Designing an antibody Fv against a DUF2218 domain-containing protein

How does an antibody grip a surface where charged, polar and nonpolar groups lie side by side? This site on a DUF2218 domain-containing protein from Pseudomonadaceae, formed mostly by helices and loops, mixes arginines, histidines and acids with small neutral residues. A binder has to fit its shape while compensating polar groups for the water they lose. Nothing here has been assayed: all structures and effects on binding are model predictions.

Target sequence: MTIDLARAVHIVEKAFLPLHGEVREDPSDASFSFAVTDGSQVLASVAHVARSQYSHAGHLAALIERTRLELAHDGHLLEPWSMPG

Starting Fv: VH: QVQLQQSGPRLVRPSQTLSLTCAISGDSISKIFITWSWIRQSPSRGLEWLGRTFYALRWYNDYAVSVKSRITVNPDTSRNQFTLQLNSVTPEDTALYYCARQSFDYDEDEFGAFQYWGQGTLVTVSS VL: QSALTQPASVSGSPGQSITISCTGTSSDIDTSNEVNWYQQHPDKAPKVLLYEVSKRASGVSSRFSGSKSGNTASLTISGLQAEDQADYHCSSFTDDDVWVFGGGTKLTVL

HC and LC mark the binder's heavy and light chains, and numbering is sequential along each chain rather than by an antibody scheme. Each mutant is built on and compared with the reference, the best design so far.

1. Would the LC E34K mutant be preferred over the reference for engaging the target? Result: No, the reference is predicted to bind far better. In CDR-L1, LC E34 rests against target S52 and hydrogen-bonds to its side chain and backbone. Lysine cannot accept hydrogen bonds and reverses the charge, a plausible cause, though the mutant's placement is too uncertain to show new contacts.

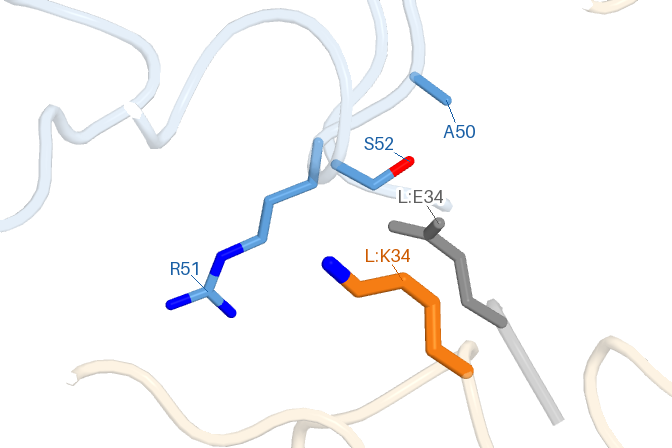
LC E34K, with the old side chain gray, the new one orange, and target A50, R51 and S52 blue. Dashes in these pictures mark polar contacts in a single prediction; only those that persist from model to model count as bonds in the text.

2. Would you expect HC Y60T to help this binder engage the target? Result: No, it is expected to hinder engagement. The CDR-H2 tyrosine lies across target H56 and G58, whereas threonine reaches only H56. Glycine leaves the target's backbone exposed, and a broad ring probably covers it better than a short branch.

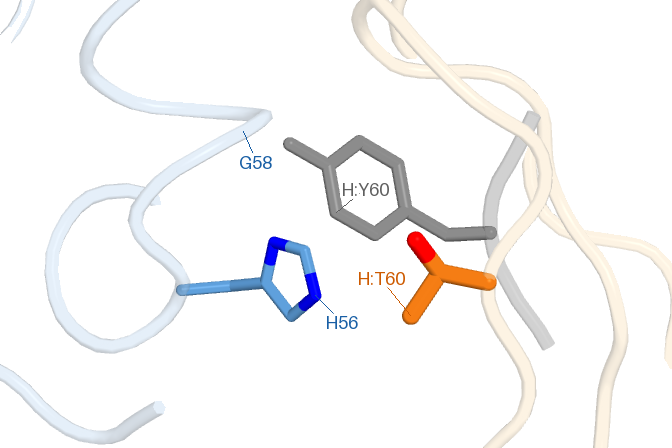
HC Y60T beside target H56 and G58.

3. Does HC A56G push affinity up or down? Result: Neither direction, it seems from the prediction. Removing this CDR-H2 methyl group turns packing against target G58 into a faint touch on G58 and A62. New contacts from HC I32 to target A62 and HC F54 to target G58 may compensate. The reference keeps alanine.

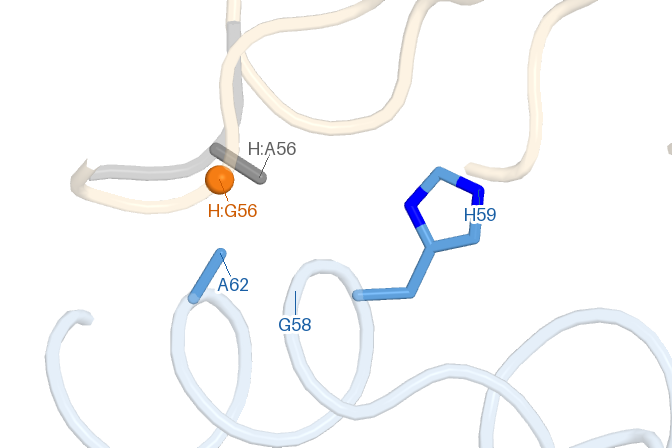
HC A56G near target G58, H59 and A62.

4. Would LC T31K be preferred over the reference? Result: Yes, it is predicted to bind better and becomes the reference. The CDR-L1 threonine grazes target R51, while lysine brushes target D29 and A30. Elsewhere, LC E34 gains contact with target A50 and HC F104 loses target S52. A positive charge may suit the neighborhood of D29, but no salt bridge appears, and the contacts leave the gain largely unexplained.

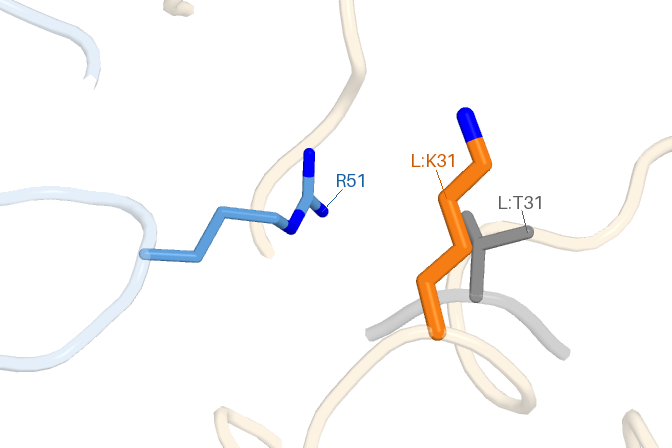
LC T31K with target R51.

5. Would you expect LC D28E to help engagement? Result: No, the prediction is that it hinders binding. The CDR-L1 aspartate only skims target R51, and the longer glutamate finds no lasting partner, although HC F104 regains target S52. These small shifts offer no clear reason for the loss.

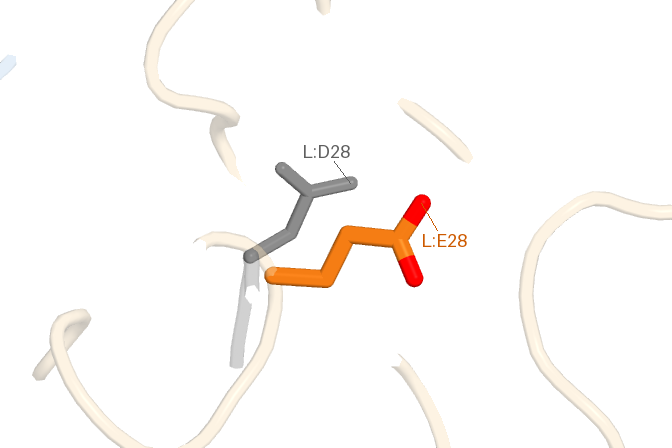
LC D28E, with no target residue close enough to draw.

6. Which way does HC D105W move affinity? Result: Down, in the model. The CDR-H3 aspartate forms a salt bridge with target R66; tryptophan instead leans on target L63 and R66. Contact between HC F111 and target A50 also goes, as does a hydrogen bond from LC E52 to target H48. Added nonpolar surface apparently does not repay these losses.

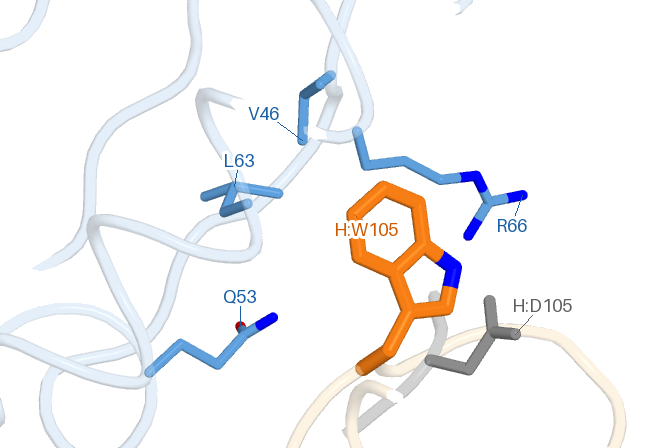
HC D105W among target V46, Q53, L63 and R66.

7. Would the HC Y106R mutant be favored over the reference? Result: Yes, its computed binding is better, and the edit is carried forward. In the reference, this CDR-H3 tyrosine sits against target V46. Arginine lies along target H48 and hydrogen-bonds to its backbone and side chain, while HC F104 recovers target S52. A long, flexible donor seems well suited to this loop's exposed polar groups.

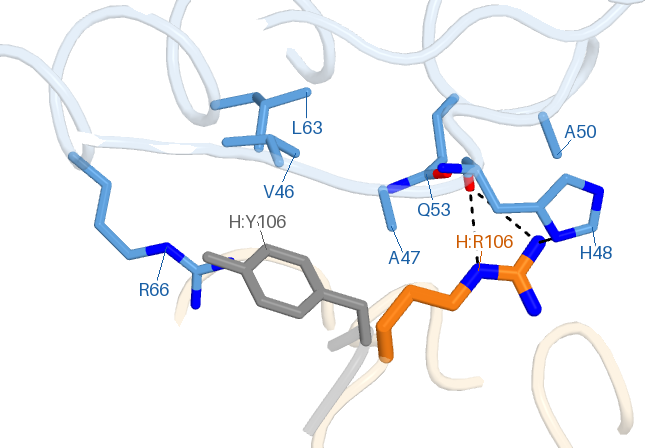
HC Y106R with nearby target residues including V46, H48 and Q53.

8. Should HC D107R help the binder engage its target? Result: Yes, it is expected to help, and this mutant becomes the reference. The CDR-H3 aspartate has no stable target contact. Arginine forms a salt bridge with target E70 and lies against target R66. The new pairing presumably outweighs repulsion between the neighboring arginines.

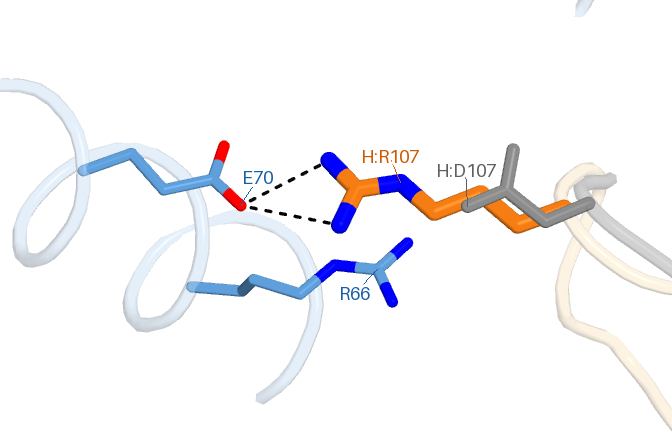
HC D107R beside target R66 and E70.

9. In your view, does HC Y60R raise or lower affinity? Result: Predicted affinity drops sharply. The tyrosine's cover over target H56 and G58 is removed, and no reliable bound arrangement emerges. Arginine may be a poor substitute for an aromatic ring here, but there are no dependable new contacts to interpret.

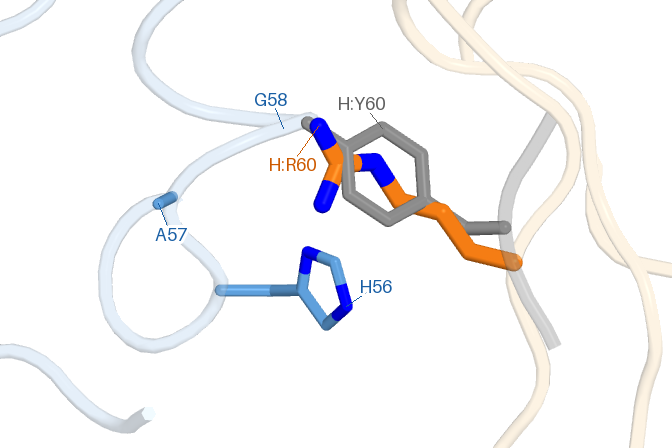
HC Y60R near target H56, A57 and G58.

10. Would a mutant combining HC R52E and LC D97I be preferred? Result: No, the reference is predicted to bind far better. In CDR-H2, HC R52 grazes target H56 and H59, and glutamate grazes only H56. In CDR-L3, isoleucine trades the salt bridge to target R51 for packing against target T2 and H56. Backbone hydrogen bonds from LC T94 to target R51 and HC F104 to target Q53 also vanish, though LC S27 gains one to R51. The lost salt bridge is a plausible cause, but neither edit is tested alone.

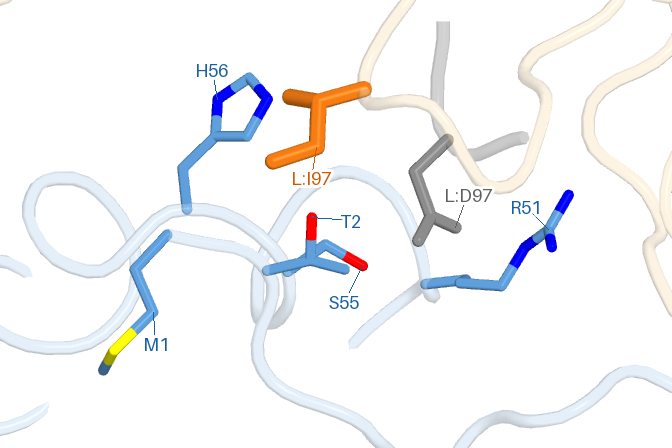
LC D97I with target T2, R51, S55 and H56.

11. Would you expect HC F111L together with LC K31I to help? Result: No, the pair is expected to hinder engagement. In CDR-H3, HC F111 covers target A50 and Q53, while leucine scarcely reaches Q53. Either side chain at LC 31 only brushes target S28, D29 and A30. HC R106 also shifts from target H48 toward V46, A47 and Q53, and HC F104 loses its backbone bond to Q53. The missing ring, the missing charge or both could be responsible.

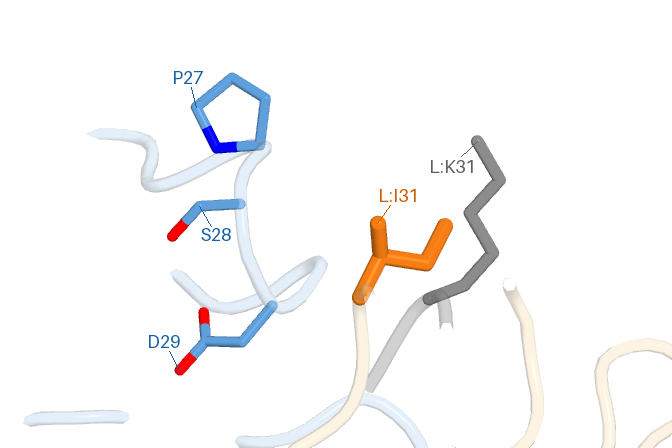
LC K31I near target P27, S28 and D29.

12. Does HC F111W push affinity up or down? Result: Far down, by prediction. Tryptophan retains the phenylalanine's contact with target A50 but loses Q53, and HC R106 loses its hydrogen bond to the backbone of target H48. The larger ring may fit poorly and disturb the rest of CDR-H3.

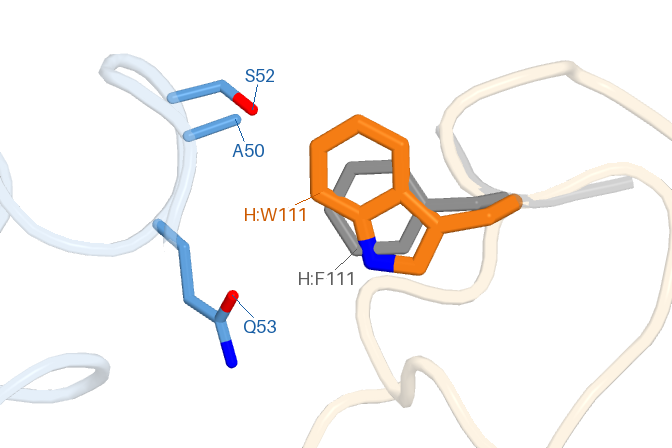
HC F111W beside target A50, S52 and Q53.

13. Would HC Y60G be preferred over the reference? Result: No, the reference's modelled binding is far better. Glycine gives up the contacts with target H56 and G58 and makes no steady replacement. HC F104 also loses target H59, and HC F111 loses target A50, suggesting that removing the ring affects packing beyond CDR-H2.

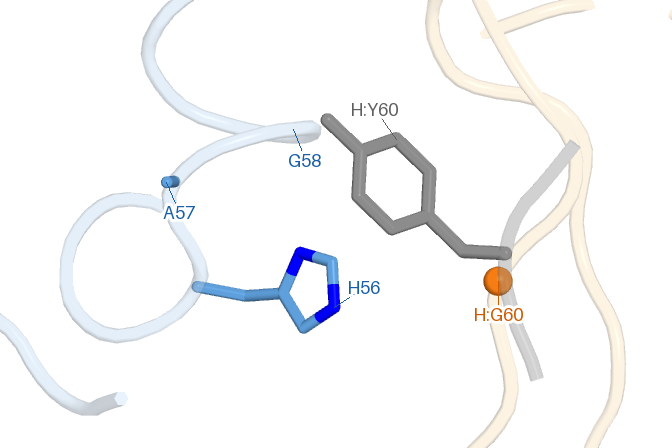
HC Y60G with target H56, A57 and G58.

14. Would you expect HC Y60N to aid engagement? Result: No, it is predicted to hinder it. Asparagine keeps contact with target H56 and adds a hydrogen bond to it, but misses G58. As with threonine, holding H56 alone seems insufficient to replace the tyrosine's broad face.

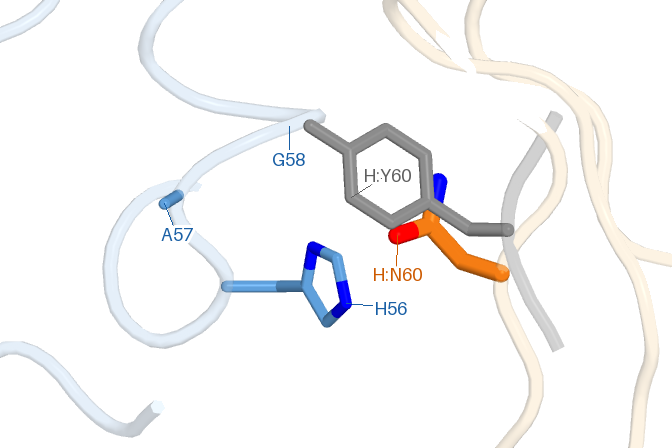
HC Y60N beside target H56, A57 and G58.

15. Which way would you say HC F33Y moves affinity? Result: Steeply down, in the prediction. Both CDR-H1 rings sit against target A62, L63 and R66, and tyrosine adds a hydrogen bond to the A62 backbone. However, HC F104 loses its backbone bond to target Q53 and HC F111 loses target A50, even as the LC gains contacts with target A50 and R51. Accommodating the hydroxyl may shift how the Fv sits.

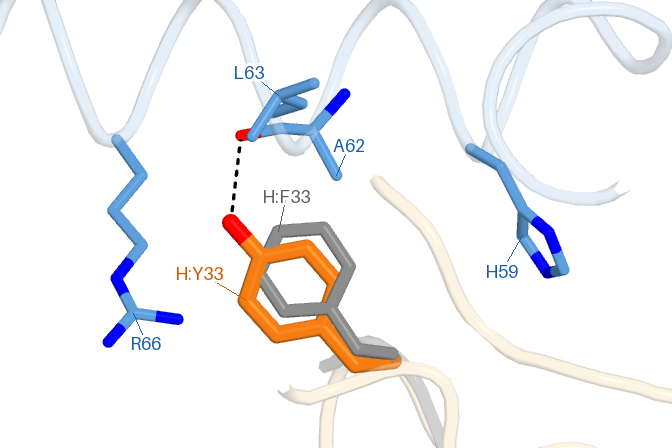
HC F33Y among target H59, A62, L63 and R66.

16. Would HC T35D together with HC F104V be preferred over the reference? Result: Yes, the mutant is predicted to bind better, and both edits are kept. In CDR-H1, threonine hardly reaches target H59, whereas aspartate hydrogen-bonds to it. In CDR-H3, valine gives up the phenylalanine's contact with target S52 but retains packing against H59 and the backbone bond to Q53. LC E34 also gains target A50. A carboxylate is a natural partner for histidine, and valine might leave it room, but neither edit can be credited alone.

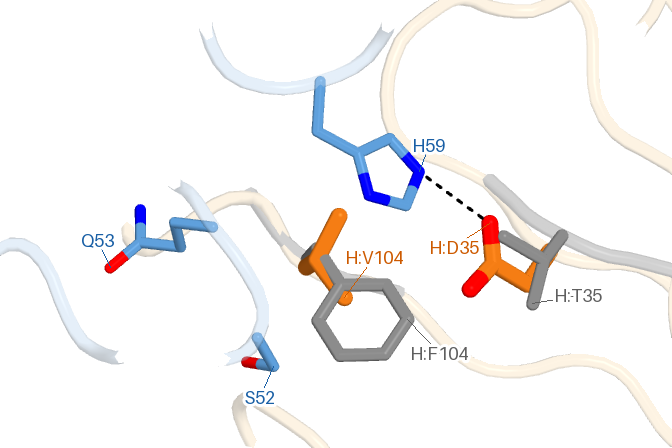
HC T35D and HC F104V with target S52, Q53 and H59.

The best design of the series carries LC T31K with HC T35D, F104V, Y106R and D107R. It is predicted to bind far better than the starting Fv, and its interface is modelled with confidence.

Final Fv: VH: QVQLQQSGPRLVRPSQTLSLTCAISGDSISKIFIDWSWIRQSPSRGLEWLGRTFYALRWYNDYAVSVKSRITVNPDTSRNQFTLQLNSVTPEDTALYYCARQSVDRREDEFGAFQYWGQGTLVTVSS VL: QSALTQPASVSGSPGQSITISCTGTSSDIDKSNEVNWYQQHPDKAPKVLLYEVSKRASGVSSRFSGSKSGNTASLTISGLQAEDQADYHCSSFTDDDVWVFGGGTKLTVL

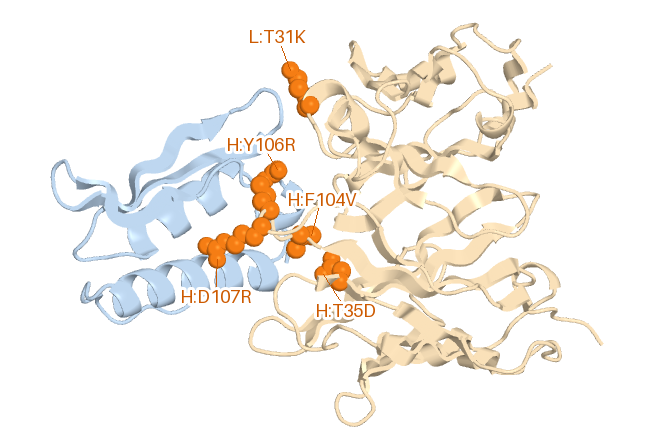
The whole final complex, with the target pale blue, the binder pale orange and side chains that differ from the start as orange spheres.

What does this target want from a binder? The predictions favor closely fitted aromatic rings over its small residues: phenylalanine at HC 33 against target A62, L63 and R66, tyrosine at HC 60 across target H56 and G58, and phenylalanine at HC 111 on target A50 and Q53.

Around these, they favor polar side chains matched to local partners. Acids serve at LC 34 for target S52 and HC 105 for target R66, while arginines serve at HC 106 for target H48 and HC 107 for target E70. Lysine is preferred at LC 31, for less evident reasons. Support for aspartate at LC 97 facing target R51, and for HC D35 with HC V104 around target H59, comes only from paired edits.

The predictions argue against replacing the HC 60 ring with a small or charged side chain, enlarging the rings at HC 33 or HC 111, and removing acids that already have firm partners. An added hydrogen bond or extra bulk should always be weighed against the contacts it displaces.